A phenylalanine, set beside a tryptophan on one of the target's helices, is the most distinctive residue of this largely hydrophobic site. The target is a polyketide cyclase/dehydrase from Wickerhamomyces, possibly a single domain of it, and the binder is a three-helix minibinder of 66 residues. Every structure and binding outcome here comes from computation, not experiment.

Target sequence: MGRLFVNTEVEINAPPSKVREILLDFKTYNDWNTLIRDPKIEKSSSNSQDPFKLIKGDVLKFFFIPLNGTGYPVVETNTEQEFSWLGVGGHRLIFSGLHFFKFKSIDDGKKTILVHGEDFTGLLVGPFKWFKGGEKEVEKGYTQLSNVIKQRAETSNL

Starting binder sequence: NDEEAAKAMFASMFENVRKAIKEGKIKDPEKVIKAIEKIMTNILDPDDKEEFLKQLEKLKKDIEKQ

Structure prediction before any mutation:
């Protein structure tokens, strides 16, 4: 059983709530998100299309650019401190990933350390690392997205 | 990517899939095979895709005989 753990950090000169707002703004993903397109709430326990109301077990529909494919990740955490989901490729033993964004408050809530990573597991992790460049290439892509989020948070006064 | 290294990697992966199916950890092998095909064909270079599909087809035939 293969495992790949990715963990990146970026300092953002904006409050954690601002960073979280950007990540939950599904309506604009196609304008800026370098990893995910066409986000939708596929199944919600609250019957709401508001991403702020997502809870553990709610089902999303994302097109994942690096995989050139649509997935249906299940929300794991949606709090002021963390937004995360579990994606499963066919079966948990084959390919799964816990994708997380953690919003660490610093400088009395004026700045954020955005922790962005994923814990990949499954039988396809070995081939994935081989053909997609492994940990460093995944870190590069995740850091790219985090830098886009940083720019939006630091230039946005919404 | 070395052609022989990729071939060995696919063989190892498929052997692990066969083992998981034999042990009853995968209830719907046909669904899992479709997912493996979809994921891998989206990440493989054309040169490696042919060998991957060859081994995948062998897995499909082995499962059909079960």
């Amino acid at each position: 059983m293969g495992r790949l753990f990715v963990n990146t950090e970026v300092e953002i000169n904006a409050p954690p709530s601002k960073v979280r707002e950007i990540l939950l703004d599904f309506k604009t993903y196609n304008d800026w998100n370098t990893l995910i397109r066409d986000p939708k709430i596929e199944k919600s326990s609250s019957n709401s299309q508001d991403p702020f109301k997502l809870i553990k077990g709610d089902v999303l529909k994302f097109f994942f650019i690096p995989l050139n494919g649509t997935g249906y990740p299940v929300v794991e955490t949606n709090t002021e401190q963390e937004f995360s989901w579990l994606g499963v490729g066919g079966h948990r033993l084959i390919f799964s990933g816990l994708h997380f964004f953690k919003f660490k408050s610093i400088d009395d809530g004026k700045k954020t350390i955005l922790v962005h990573g994923e814990d990949f597991t499954g039988l396809l992790v070995g081939p994935f690392k081989w053909f997609k460049g492994g940990e460093k290439e995944v870190e590069k892509g995740y850091t790219q997205l985090s830098n886009v989020i940083k720019q939006r948070a630091e230039t946005s006064n919404l | 990517n070395d052609e022989e290294a990729a071939k060995a990697m696919f063989a190892s992966m498929f052997e692990n899939v066969r083992k998981a199916i034999k042990e009853g950890k995968i209830k719907d092998p046909e669904k899992v095979i479709k997912a493996i095909e979809k994921i891998m064909t989206n990440i493989l270079d054309p040169d490696d895709k042919e060998e991957f599909l060859k081994q995948l087809e062998k897995l499909k035939k082995d499962i059909e005989k079960q």

The binder's first helix lies against target L123, L124, P127, W130 and F131. The following loop meets target H91 and L93, and the second helix runs from H91 and I94 past F95 to L67 and F128. All mutations are in the binder, and each variant is compared with the best design so far.

With K25→E + N42→H in place, the binder is predicted to bind the target worse. Originally, loop residue K25 makes a backbone hydrogen bond to target H91 and rests against L93, while N42 on the second helix hydrogen-bonds to the backbone of target L67. The variant cannot be placed reliably on the target, so its contacts are unknown. Either the charge reversal or the bulkier histidine could be responsible.

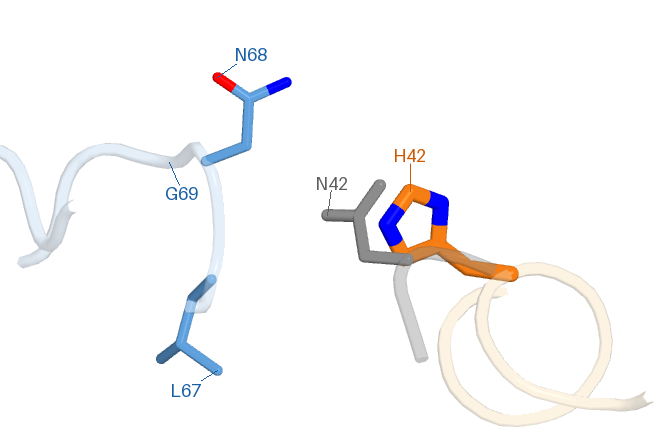
N42→H near target L67, N68 and G69, with the old side chain in gray, the new one in orange and target residues in blue. Dashes in these pictures mark polar contacts in a single prediction; the description keeps to bonds found in a majority of the models.

Predicted binding drops with N1→L + I26→L. Binder N1 has no lasting contact with the target, whereas I26, in the loop, sits against target H91. The new arrangement is uncertain. Leucine has the volume of isoleucine but branches farther from the backbone, so shape may matter here.

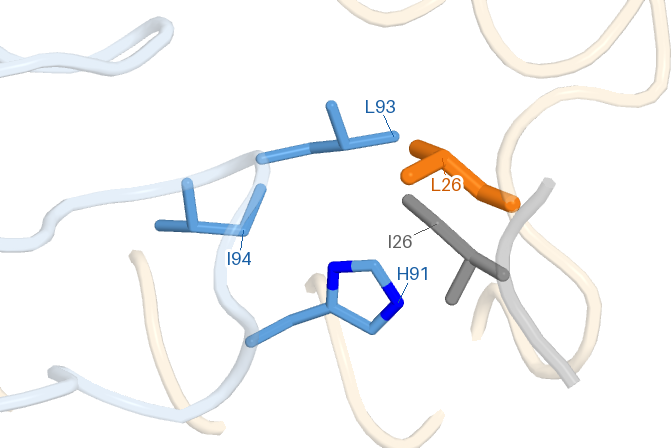
I26→L beside target H91, L93 and I94.

In silico, N1→D + L44→E looks like a major downgrade, and no dependable bound structure emerges. Binder L44, just past the second helix, normally lies against target F131. Glutamate would put a charge where a hydrocarbon meets an aromatic ring, a likelier cause than the change at the free N-terminus.

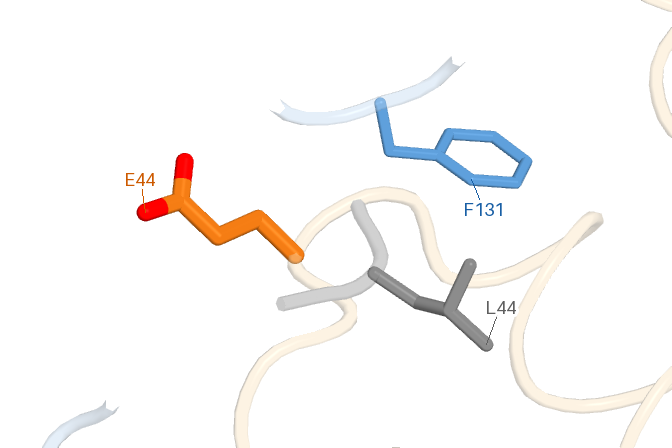
L44→E beside target F131, with the variant laid onto the earlier design's pose.

N1→D + I43→R is predicted to be a weaker binder. I43, at the end of the second helix, contacts target F128 and K132. The variant's position is unresolved, but arginine would bring a long, positive side chain up to a nonpolar ring and a lysine of like charge.

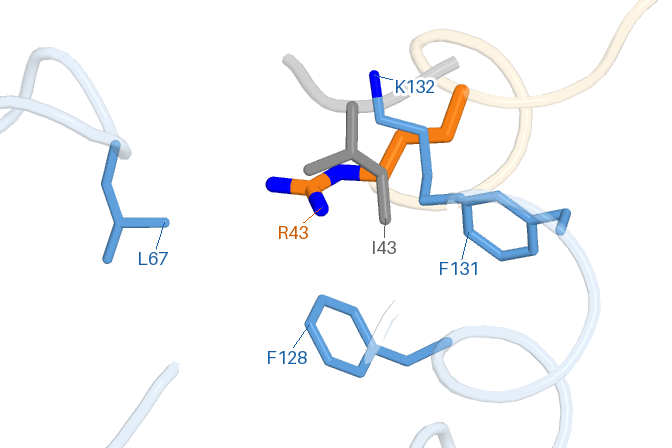
I43→R among target L67, F128, F131 and K132.

With I36→D + I39→L, the binder is expected to bind less tightly. Both isoleucines lie on the second helix, I36 against target I94 and L124, and I39 against G89, F95 and L124. The model does not settle on a binding mode. Burying aspartate among these hydrophobic residues is probably costly, which leaves the effect of the milder leucine unknown.

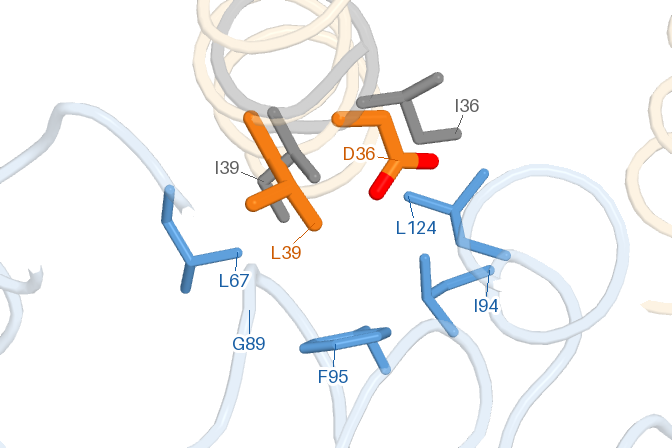
I39→L and I36→D among target L67, G89, I94, F95 and L124.

The pair N16→L + V32→I makes for worse predicted binding. Position 16, on the first helix, touches target L123 before and after, and position 32, on the second, keeps H91 and I94. The unchanged partners do not explain the loss, though added hydrophobic bulk appears to bring no benefit.

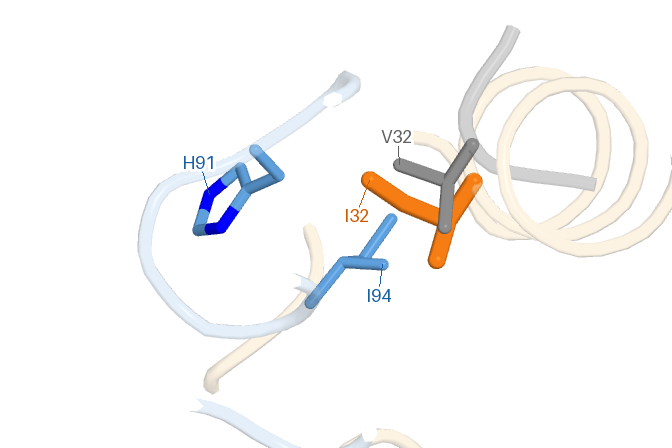
V32→I against target H91 and I94.

Computed binding falls with K25→E + V32→L, and the variant has no well-defined placement. Glutamate again replaces the lysine at target H91 and L93, and a larger residue again replaces the valine at H91 and I94. Both kinds of change have now appeared in two weaker variants, but neither has been tested alone.

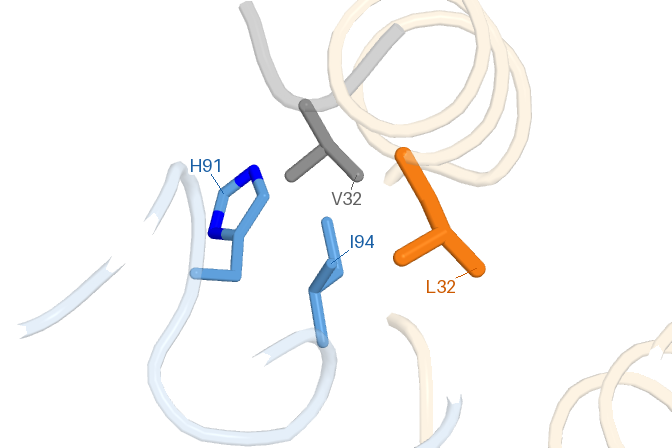
V32→L next to target H91 and I94.

V17→I + I26→A looks like a downgrade in the model. Binder V17, on the first helix, only grazes target I94 and L123, and I26 supplies a loop contact with H91. The new contacts cannot be read reliably. Alanine probably leaves a gap at H91, although crowding by the larger residue at 17 is also possible.

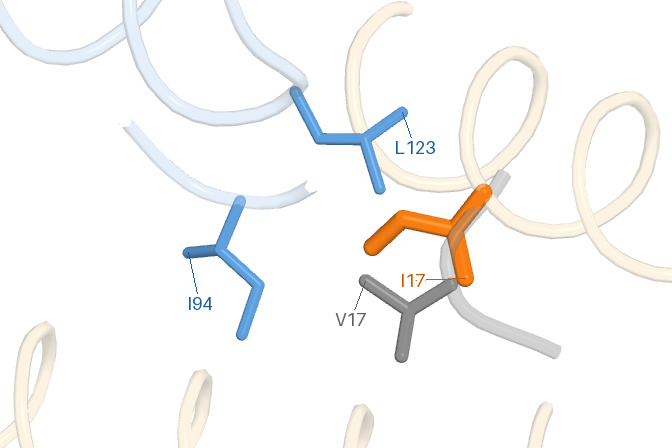
V17→I near target I94 and L123.

M13→V + K38→Q is predicted to be a much stronger binder and becomes the best design so far. On the first helix, M13 reaches target L124 and P127, whereas V13 touches only P127. Position 38, on the second helix, has no persistent contact as either lysine or glutamine. No new contact accounts for the gain. A compact valine may let the helix sit more comfortably over the proline, but removing the lysine's charge could also contribute.

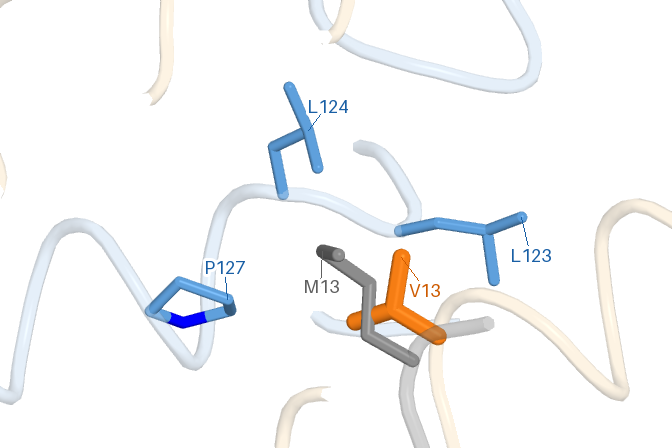
M13→V near target L123, L124 and P127.

With V13→F + I39→F, the binder is modelled to bind far less tightly. F13 adds target L123 and L124 to the P127 contact, and F39 trades G89 for L67 and F128 while keeping F95 and L124. Elsewhere, binder M9 gains target G126, M40 gains F131, and I43 shifts from F128 to L67. The hydrogen bond from binder N42 to the L67 backbone disappears. The two rings seem to push the interface out of register, so reaching more residues need not mean a better fit.

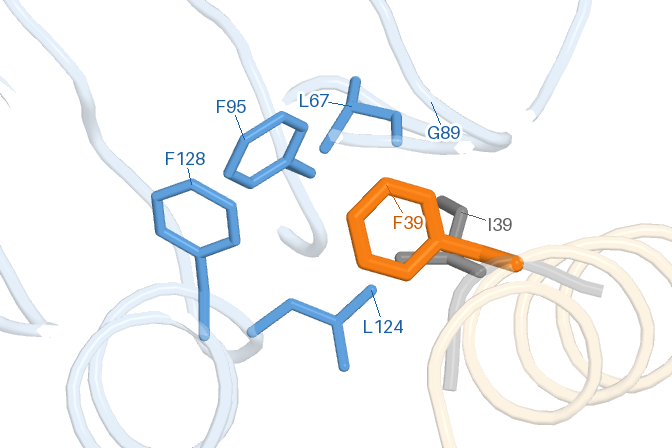
I39→F among target L67, G89, F95, L124 and F128.

With V13→L + M40→F in place, predicted binding is far worse, and the complex is too uncertain to interpret. Binder V13 and M40, on the second helix, both meet target P127, and M40 also touches L124. Enlarging one and putting a rigid ring at the other plausibly overfills this shared space.

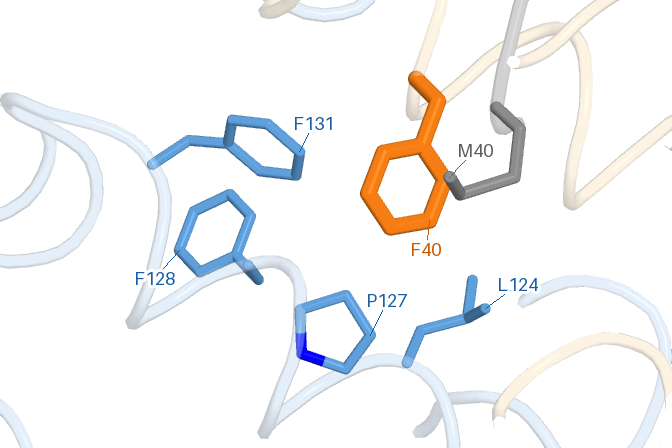
M40→F near target L124, P127, F128 and F131.

Predicted binding rises with D2→R + N42→G, and both mutations are carried forward. Near the start of the first helix, D2 only brushes target W130, while R2 lies against it, as suits an arginine beside an aromatic ring. G42 gives up the asparagine's hydrogen bond and side-chain contact with target L67, and only skims L67 and N68. Meanwhile, binder Q38 gains a hydrogen bond to the backbone of target T70, A35 meets G89, and M9 reaches F131. Glycine may let the second helix settle closer, consistent with the earlier loss with histidine, but the arginine could share the credit.

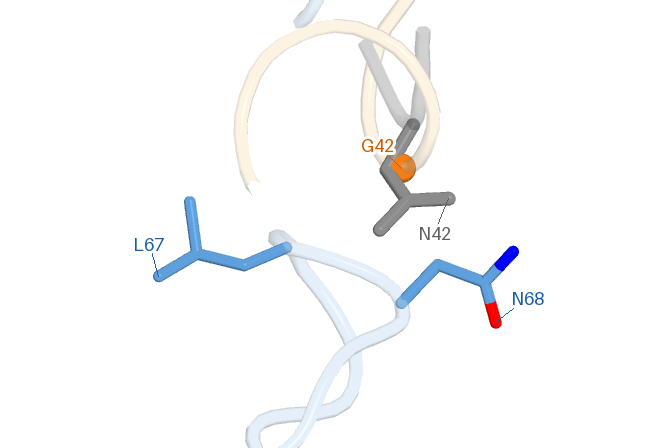
N42→G beside target L67 and N68.

F10→R + K31→G registers as a large computed downgrade. F10, on the first helix, rests on target F131, and R10 does not hold that contact. On the second helix, G31 loses the lysine's faint contact with target G90. The contacts of binder A35 with G89 and I43 with L67 also go, along with the Q38 hydrogen bond to T70. Losing the aromatic pairing is a likely cause, though glycine may also loosen the helix.

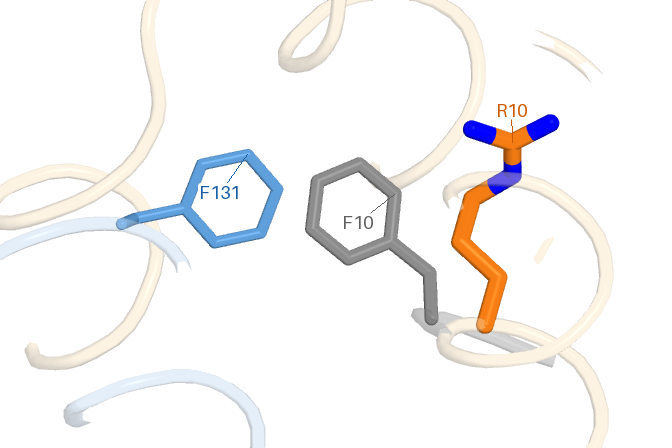
F10→R near target F131.

A20→V + K25→M is predicted to be about as effective a binder, and it is not kept. On the first helix, V20 loses the alanine's marginal contact with target L93, while binder I36 picks up L124. M25 preserves both the backbone hydrogen bond to target H91 and the contact with L93. Position 25 therefore seems to need no positive charge, and a long nonpolar stem may suffice, which the shorter, acidic glutamate supplies poorly.

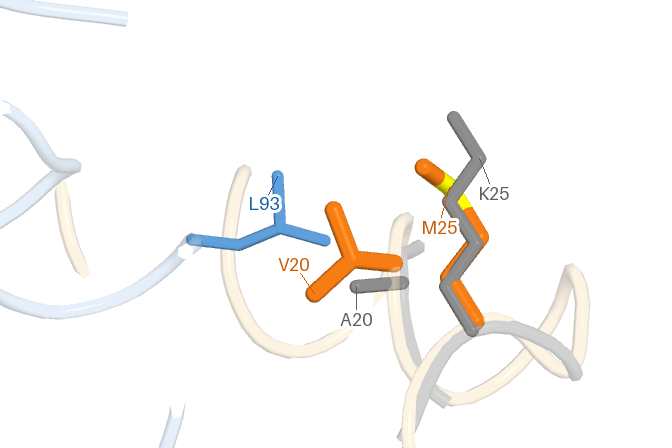
K25→M and A20→V near target L93.

With V32→A + L56→F, the binder is expected to bind more tightly, and both mutations are retained. A32 keeps the valine's contact with target I94, and binder I26 now reaches I94 too. Position 56, on the third helix, stays clear of the target as either residue. Alanine may make room for the loop, in keeping with the weaker isoleucine and leucine variants at 32, although F56 could act through the binder's own fold.

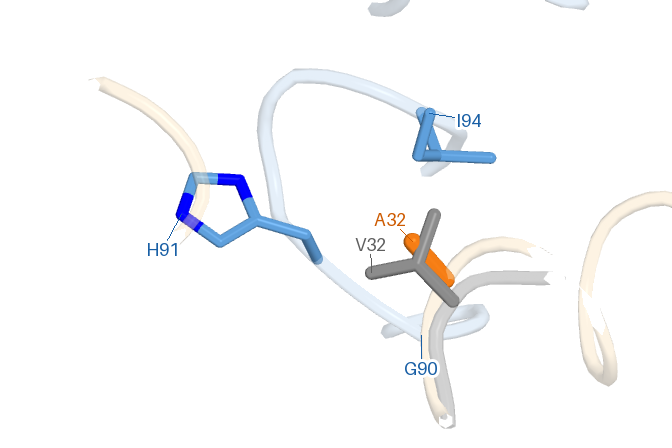
V32→A near target G90, H91 and I94.

A5→S + F10→Y yields worse predicted binding. On the first helix, position 5 still touches target W130 and position 10 still touches F131. However, binder I43 and D45 lose F131, and A32 loses I94. Each mutation adds a hydroxyl beside an aromatic target residue, and either may disturb the nonpolar fit.

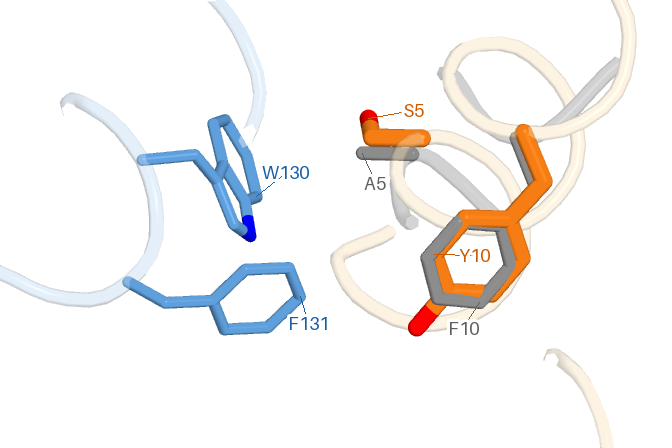
A5→S and F10→Y against target W130 and F131.

The best design overall carries D2→R + M13→V + V32→A + K38→Q + N42→G + L56→F. It is predicted to bind far better than the starting design, with a confidently modelled interface.

Final binder sequence: NREEAAKAMFASVFENVRKAIKEGKIKDPEKAIKAIEQIMTGILDPDDKEEFLKQFEKLKKDIEKQ

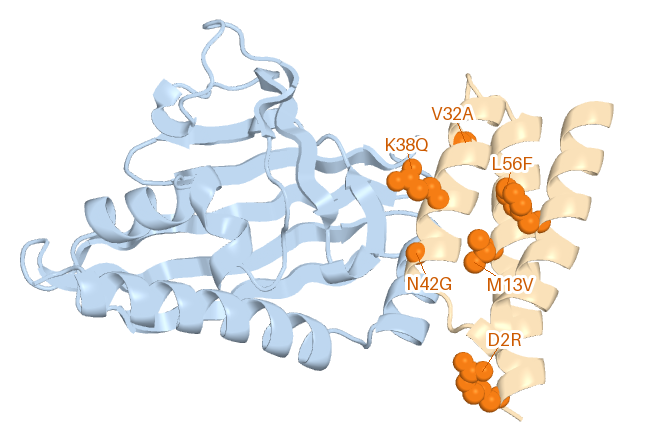
The final complex, with the target in pale blue, the binder in pale orange and side chains that differ from the start as orange spheres.

The predictions favor a close, mostly nonpolar fit, though paired mutations make each single-position preference an inference. Target F131 is the hub, surrounded by binder M9, F10, I43 and L44, with D45 and D48 also in contact, while A5 meets the neighboring W130. Phenylalanine is preferred at 10, and aliphatic residues at 43 and 44. Binder I26, I36, I39 and M40 cover the stretch formed by target H91, I94, F95, L124 and P127.

Small side chains are favored at binder position 13 over target P127, at 32 against I94, and at 42 near L67. Polar anchoring comes from the backbone of binder residue 25, where lysine or methionine serves, to target H91, and from Q38 to the T70 backbone. The predictions argue against new charges at 10, 36, 43 and 44, glutamate at 25, hydroxyls at 5 and 10, larger residues at 13 and 32, and aromatic rings at 39 and 40.